Scientist: The surface this minibinder covers combines loops, strands and helix on the sigma subunit of a eukaryotic AP complex.

The target sequence is: MIRFILLQNRQGKTRLAKYYVPLEDSEKHKVEGEVHRLVVNRDPKFTNFVEFRTHKVIYRRYAGLFFAICVDITDNELAYLECIHLFVEILDHFFSNVCELDLVFNFHKVYLILDEFILAGELQETSKKAIIERMGELEKLD

The starting binder, 66 residues long, is: GLPALQRRLRRNQAADDAFAAEVIAENERLGGDRSDPRFQRRVAALKALFRYVQRLEAEVERRERQ

Predicted starting complex, target first:
């Protein structure tokens, strides 16, 4: 089960946060700071996952963007690394070389994309074509 | 070599961070209005730098795994 998803810049500014477990806002800020410290300076030779409290964080770096997913300690890291990769590929499709500015300016669309493949902490859709088609339909309603 | 490539990567990461901050601040001053062609060109330049940093990261990673 996914507990939360974060996308942060190198300075630790949160650009996307989705929590699938209830946390108070003060705890969310602590979590975001702790995750940033764990991933921002981690040697790229090390594995793309690290223990975080009683869970683990799976992450990838995309230039100045750090994508992190917190999952149960027993979850398969490879499935969530593929999930991160899929999400970024879809963002690249919609924003033509996605960058930090796109997340800030189009945050509503970014959250809609996220919700197409994850619901209540569970992966729903893993087909890139299906998500792109669904988003195209949603954009016609705007 | 690898040390020179790593230095180039760090410089371009810093440039990307600074440029992204500038463009985001400019977007806020414009109230989210992105119709100005000069601003559109700056966005395109930021995206090009962002992609260049990704290429440098991939090349550094490839050489470190040898």
């Amino acid at each position: 089960m996914i507990r939360f998803i974060l996308l942060q810049n190198r300075q630790g500014k949160t650009r996307l946060a989705k929590y699938y477990v209830p946390l108070e806002d003060s705890e969310k800020h602590k979590v975001e700071g702790e995750v940033h410290r764990l991933v921002v300076n981690r040697d790229p030779k090390f594995t793309n996952f690290v223990e975080f409290r009683t869970h683990k964080v799976i992450y990838r770096r995309y230039a100045g963007l750090f994508f992190a997913i917190c999952v149960d300690i027993t979850d398969n890291e490879l499935a969530y690394l593929e999930c991160i990769h899929l999400f970024v590929e879809i963002l690249d499709h919609f924003f033509s070389n996605v960058c930090e500015l796109d997340l800030v300016f189009n945050f509503h669309k970014v959250y809609l994309i996220l919700d197409e493949f994850i619901l209540a902490g569970e992966l729903q859709e893993t087909s890139k074509k299906a998500i792109i088609e669904r988003m195209g339909e949603l954009e016609k309603l705007d | 070599g690898l040390p020179a490539l790593q230095r180039r990567l760090r410089r371009n990461q810093a440039a990307d961070d600074a440029f992204a901050a500038e463009v985001i601040a400019e977007n806020e001053r414009l109230g989210g209005d992105r119709s100005d062609p000069r601003f559109q060109r700056r966005v395109a330049a930021l995206k090009a730098l962002f992609r260049y940093v990704q290429r440098l990261e991939a090349e550094v990673e490839r050489r470190e795994r040898q």

What does that surface offer?

Colleague: The target presents basic Arg10 and Arg61, a loop from Ser96 to Cys99, and a helix carrying hydrophobic Leu101, Val104 and Phe105 beside acidic Glu100 and Asp102. The binder lays two helices across them. All structures and outcomes here are model predictions, so experiments might show something different. Each trial is compared with the parent, the best design so far.

Scientist: What happens with Val23 to Ile in the binder's first helix and Glu64 to Leu in its second?

Colleague: Computed binding is about unchanged, so the parent stays. Ile23 rests against target Leu101 as valine does. Leu64 removes a negative charge near target Asp43 and trades contact with target Lys45 for Pro44, without a net benefit for the pair.

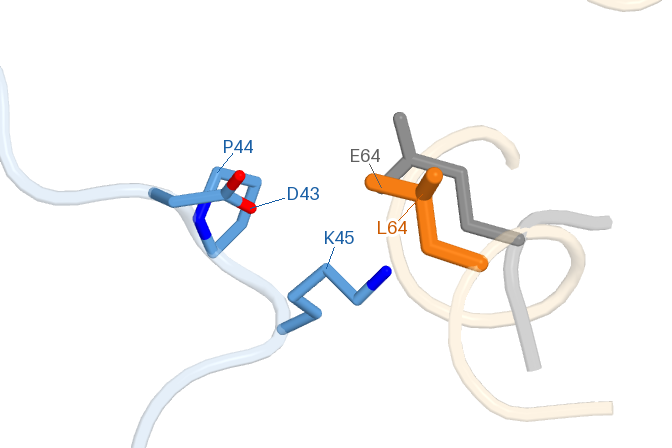
Glu64 to Leu is shown with the old side chain gray, the new one orange, and target Asp43, Pro44 and Lys45 blue. Dashes in these pictures mark polar contacts in a single prediction; the discussion ignores those that don't recur across predictions.

Scientist: And Val23 to Ala?

Colleague: That is a predicted loss. Alanine only grazes target Leu101, which suggests that valine's extra methyl groups provide useful hydrophobic contact.

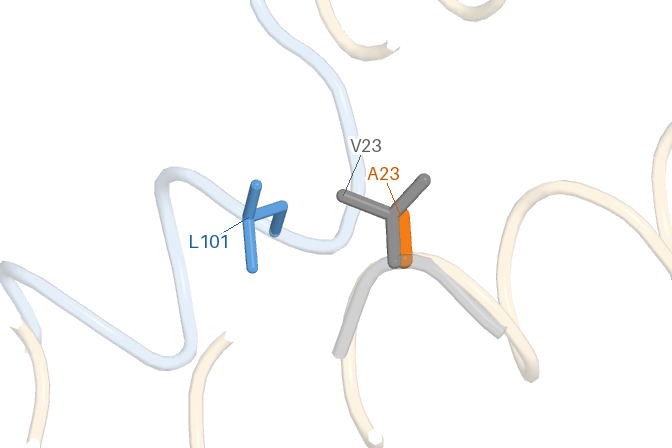
Val23 to Ala is shown beside target Leu101.

Scientist: What about Asp16 to Glu with Asn27 to His, both in the first helix?

Colleague: This is a large predicted gain, and it becomes the parent. Asp16 merely brushes target Ala63 and Gly64, whereas the longer Glu16 forms a salt bridge with target Arg10. His27 keeps asparagine's contact with target Phe105 but leaves Leu101. The binder also shifts, bringing its Phe39 and Val43 against target Phe105 and its Leu46 against target Leu101. Neither mutation can be credited alone.

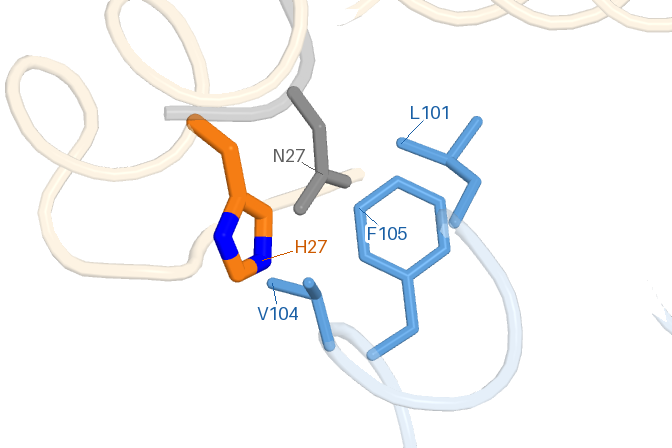
Asn27 to His is shown with target Leu101, Val104 and Phe105.

Scientist: How does Ile24 to Trp fare, in the same helix?

Colleague: Computed binding goes down sharply. Ile24 nestles among target Glu100, Leu101 and Val104, while the tryptophan variant cannot be placed reliably. The ring may be too bulky for that space.

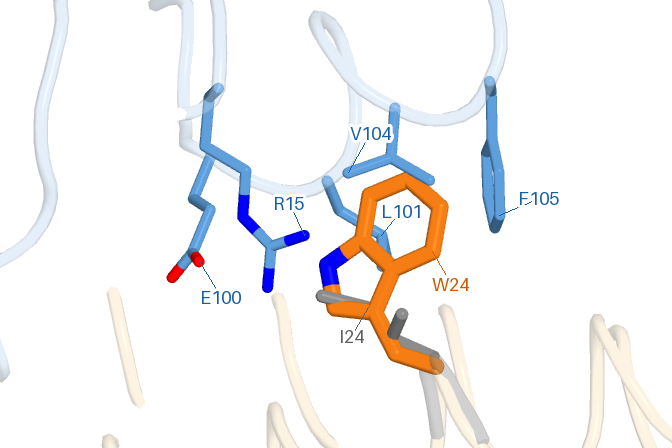
Ile24 to Trp is overlaid on the parent's pose, near target Glu100, Leu101 and Val104.

Scientist: What comes of Gln6 to Arg in the first helix and Phe50 to Asn in the second?

Colleague: The pair is predicted to be harmless but no improvement, so it is not kept. Neither residue at position 6 touches the target consistently. Phe50 lies against target Ala63, Asn97, Val98 and Cys99, whereas Asn50 hydrogen-bonds to the Ala63 backbone. That bond may offset the lost packing.

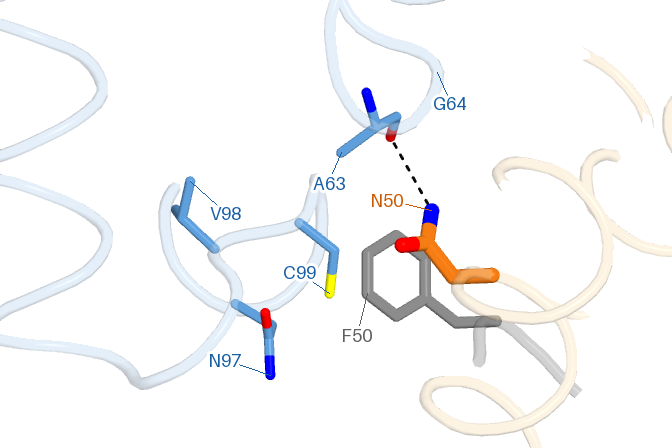
Phe50 to Asn is shown with target Ala63, Gly64 and Asn97 to Cys99.

Scientist: And if Phe50 to Asn comes with His27 to Asp?

Colleague: The predicted effect is neutral, and the parent stays. Asn50 again bonds to the backbone of target Ala63, and Asp27 still touches target Phe105. Histidine therefore seems not to be essential at position 27.

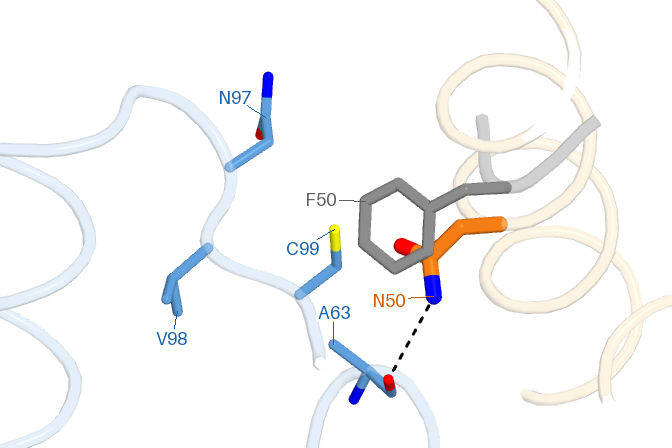
Phe50 to Asn is shown among target Ala63, Asn97, Val98 and Cys99.

Scientist: What does Phe50 to His do?

Colleague: It is predicted to be helpful and is carried forward. Histidine keeps phenylalanine's packing partners and adds hydrogen bonds to the backbone of target Asn97 and Val98. A polar ring plausibly suits this loop because it can both cover the surface and pair with exposed backbone groups.

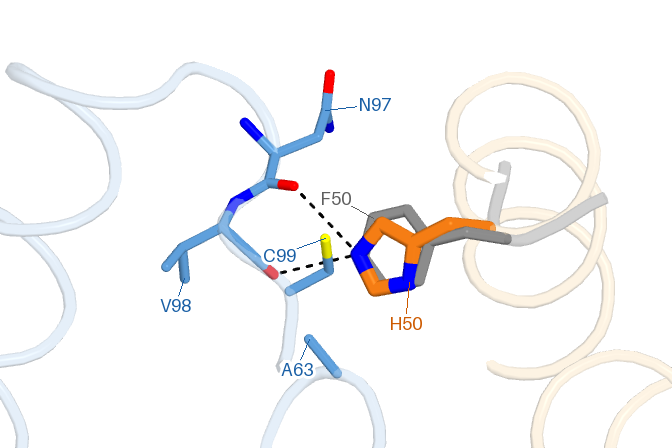
Phe50 to His is shown with target Ala63, Asn97, Val98 and Cys99.

Scientist: Back in the first helix, what about Asp17 to Lys?

Colleague: The predicted effect is strongly negative. Asp17 forms a salt bridge with target Arg10, and the lysine variant has no dependable bound arrangement. Reversing the charge probably turns attraction into repulsion.

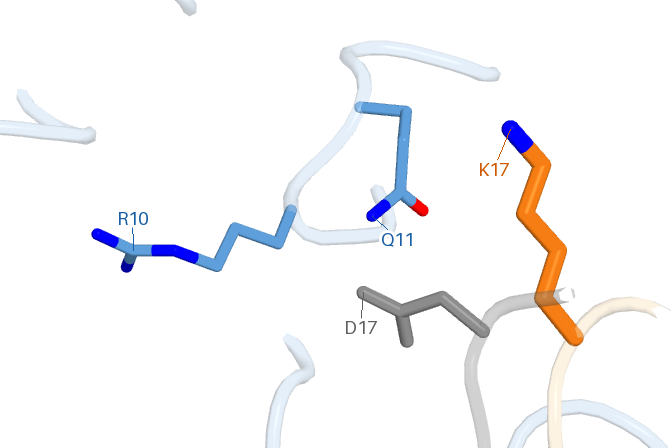
Asp17 to Lys is shown near target Arg10 and Gln11.

Scientist: How does the trial go with Ile24 to Gln and, in the second helix, Gln54 to Ser?

Colleague: It gives a large predicted loss. Gln24 hydrogen-bonds to target Arg15 but gives up isoleucine's packing against target Glu100 and Val104. The short Ser54 loses glutamine's contact with target Ala63 and its hydrogen bond to target Asn97. Either mutation, or both, could be responsible.

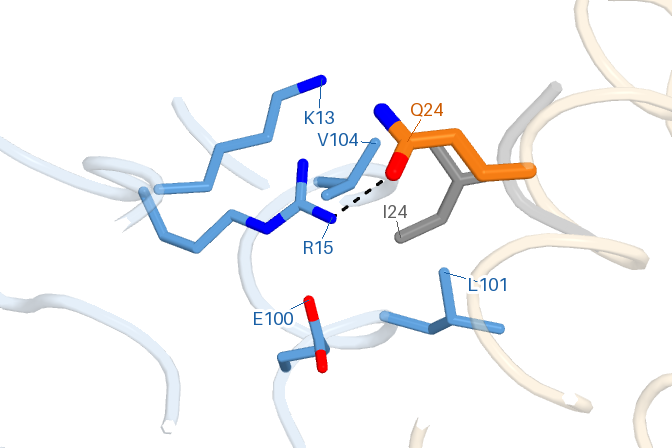
Ile24 to Gln is shown with target Arg15, Glu100, Leu101 and Val104.

Scientist: And Ala20 to Lys, in the first helix?

Colleague: It is computed to be unfavorable. Alanine scarcely reaches target Glu100. Lysine makes a salt bridge there but also brings positive charge near target Arg10, and binder Ile24 loses its contact with Glu100. Those costs seem to outweigh the bridge.

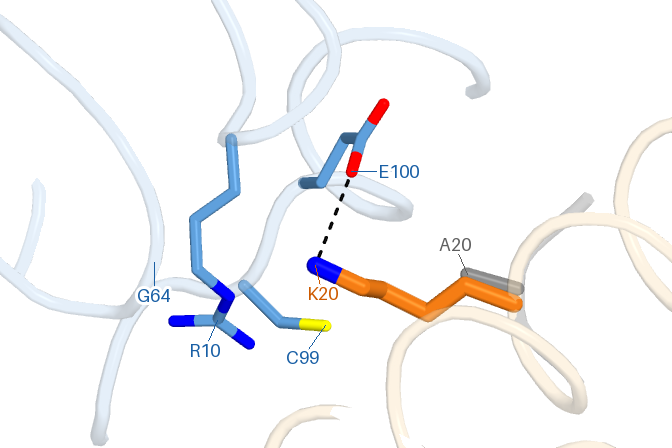
Ala20 to Lys is shown with target Arg10, Gly64, Cys99 and Glu100.

Scientist: What happens with Val23 to Met?

Colleague: Computed binding goes down. Methionine touches target Leu101 just as valine does, so that contact does not explain it. Binder Val43 loses target Phe105, hinting that the longer chain disturbs nearby packing.

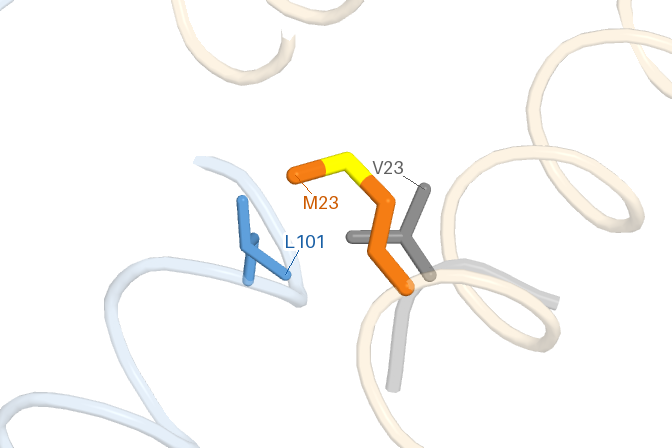
Val23 to Met is shown beside target Leu101.

Scientist: What about Val23 to Trp, with Phe39 to Tyr in the second helix?

Colleague: Together they are predicted to be very harmful. Trp23 still meets target Leu101, but Tyr39 only skims target Phe105, where phenylalanine sits closely. Binder Val43 also leaves Phe105, and binder His50 loses its hold on target Asn97. Added bulk may unsettle the second helix, though the two mutations cannot be separated.

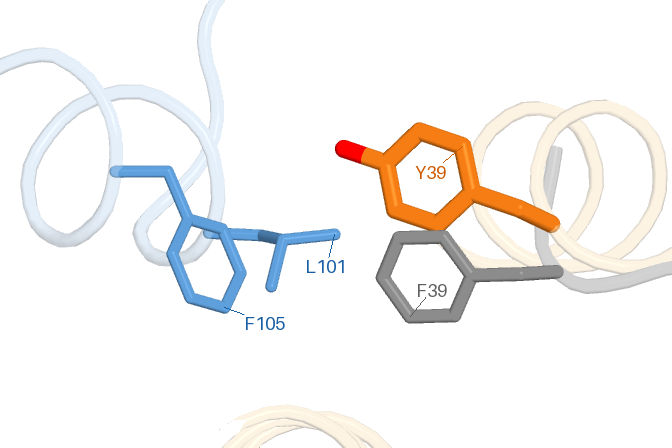
Phe39 to Tyr is shown near target Leu101 and Phe105, with the old binder overlaid on the new pose.

Scientist: And Glu16 to Met, with Leu46 to Ser in the second helix?

Colleague: The predicted effect is negative. Met16 touches target Ala63 but cannot keep the salt bridge to target Arg10. Small, polar Ser46 retains little of leucine's contact with target Leu101. Both changes are plausible costs.

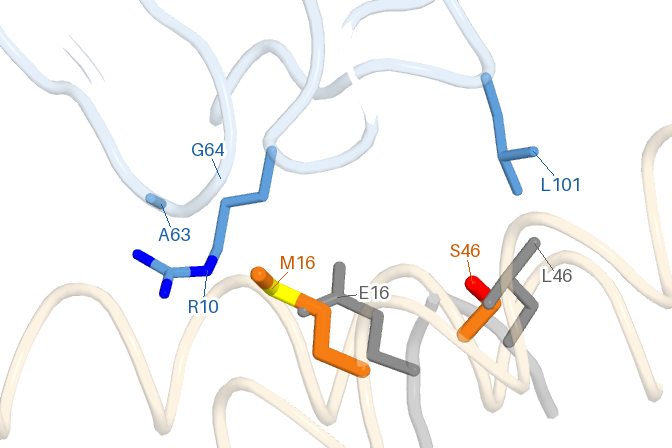
Glu16 to Met and Leu46 to Ser are shown with target Arg10, Ala63, Gly64 and Leu101.

Scientist: Further along the second helix, how does Glu57 to Arg fare?

Colleague: It is a predicted loss. In the parent, Glu57 forms a salt bridge with target Arg10, while Arg57 finds no lasting partner. Binder Gln13, Glu16 and Asp17 also lose contacts with Arg10, suggesting that the acidic cluster around this arginine works as a unit.

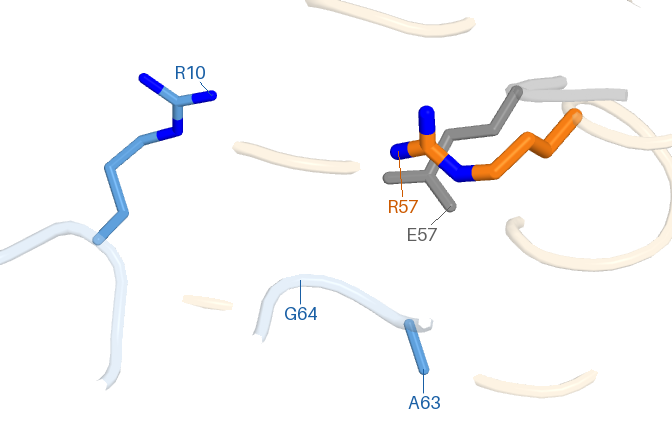
Glu57 to Arg is shown with target Arg10, Ala63 and Gly64.

Scientist: What does Lys47 to Arg do, in that same helix?

Colleague: Computed binding stays about level, so lysine remains. Arginine preserves the salt bridge to target Asp102, although contact with target Cys99 and some nearby interactions disappear. The positive charge may matter more than its exact shape.

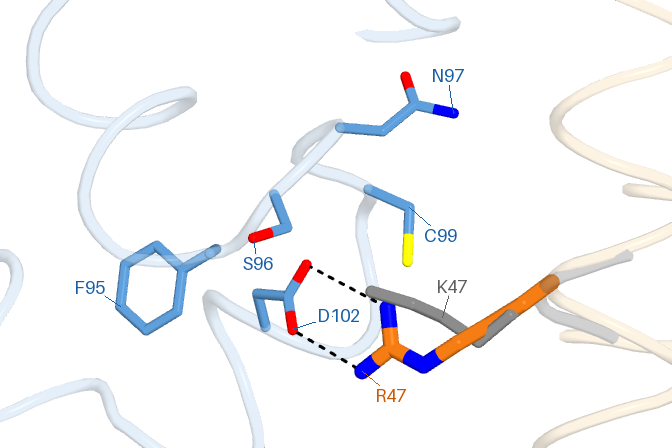
Lys47 to Arg is shown with target Phe95, Ser96, Asn97, Cys99 and Asp102.

Scientist: And Glu16 to Phe with Lys47 to Met?

Colleague: That is computed to be strongly unfavorable. Both new side chains lean on target Cys99, but the salt bridges from Glu16 to target Arg10 and from Lys47 to target Asp102 are gone. Hydrophobic contact apparently cannot replace them, though each mutation's share is unknown.

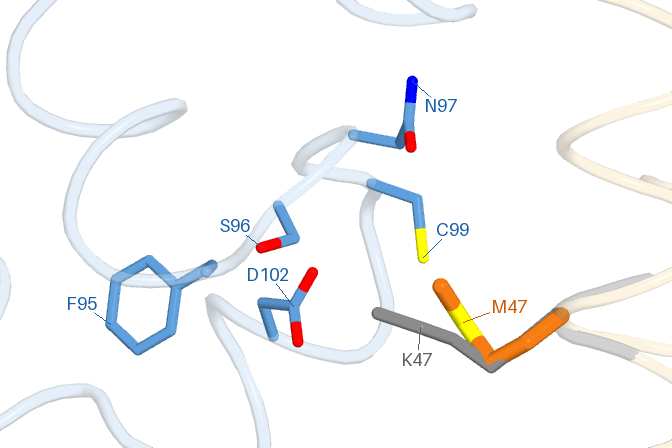
Lys47 to Met is shown with target Phe95, Ser96, Asn97, Cys99 and Asp102.

Scientist: What about Leu46 to His?

Colleague: Computed binding goes up, making this the parent. His46 keeps leucine's contact with target Leu101 and also reaches target Cys99, so its flat, polar ring may suit the junction of loop and helix. Elsewhere the changes are mixed: binder Asp17 gains a hydrogen bond to target Gln11 but nears the like charge of target Glu100, and binder Ile24 and Val43 lose some packing.

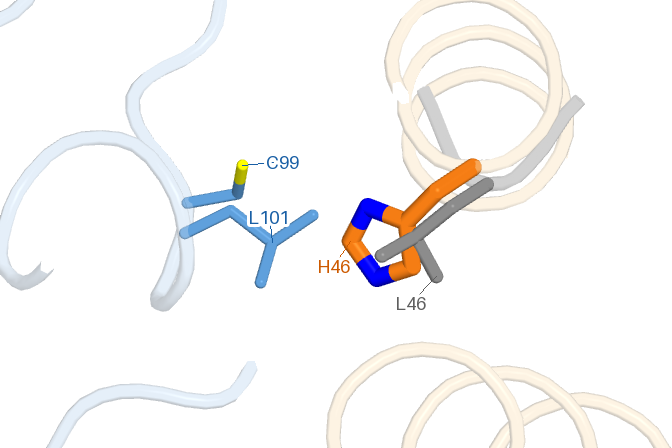
Leu46 to His is shown beside target Cys99 and Leu101.

Scientist: How does Glu16 to Asp fare with His50 to Asn?

Colleague: The pair is predicted to be harmful. Asp16 keeps the salt bridge to target Arg10. Asn50 turns to target Ala63, giving up histidine's hydrogen bonds to the backbone of target Asn97 and Val98 and its packing along that loop. This points toward position 50, but the shorter acid could contribute too.

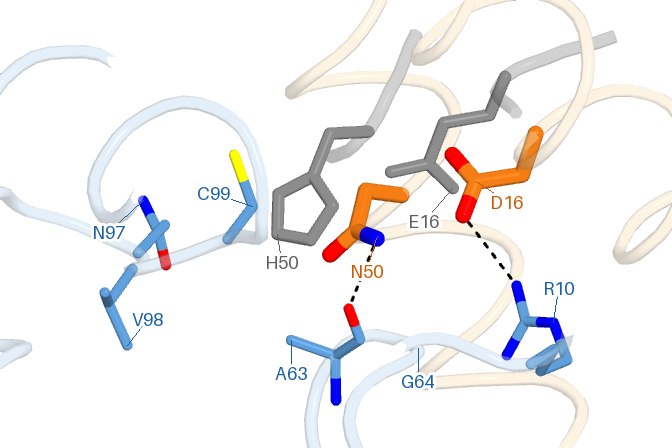
His50 to Asn and Glu16 to Asp are shown with target Arg10, Ala63 and Asn97 to Cys99.

Scientist: Which design is best overall?

Colleague: The one carrying Asp16 to Glu, Asn27 to His, Phe50 to His and Leu46 to His. It shows a large predicted gain over the start, with a confidently modelled interface.

Its sequence is: GLPALQRRLRRNQAAEDAFAAEVIAEHERLGGDRSDPRFQRRVAAHKALHRYVQRLEAEVERRERQ

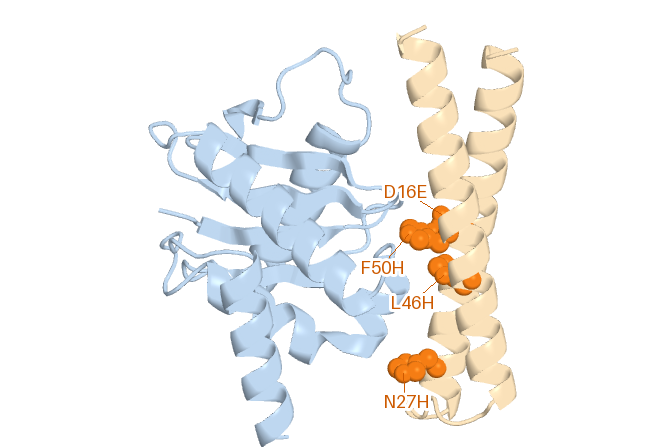
The whole complex is shown with the target pale blue, the binder pale orange, and side chains that differ from the start as orange spheres.

Scientist: So what does this target want from a binder?

Colleague: The predictions favor complementary charges: acidic side chains at binder positions 16, 17 and 57 around target Arg10, and lysine or arginine at 47 facing target Asp102. Along the target's Asn97 to Cys99 loop, they favor histidine at binder positions 46 and 50, with the latter bonding to the backbone and binder Gln54 bonding to Asn97. Over target Leu101, Val104 and Phe105, they favor medium, branched hydrophobic residues such as binder Val23 and Ile24, with binder His27, Phe39 and Val43 covering Phe105.

They argue against positive charge at binder positions 17, 20 and 57, and against exchanging the salt bridges at 16 and 47 for hydrophobic contact. They also disfavor shrinking position 23 to alanine, lengthening it to methionine, or crowding position 24 with tryptophan.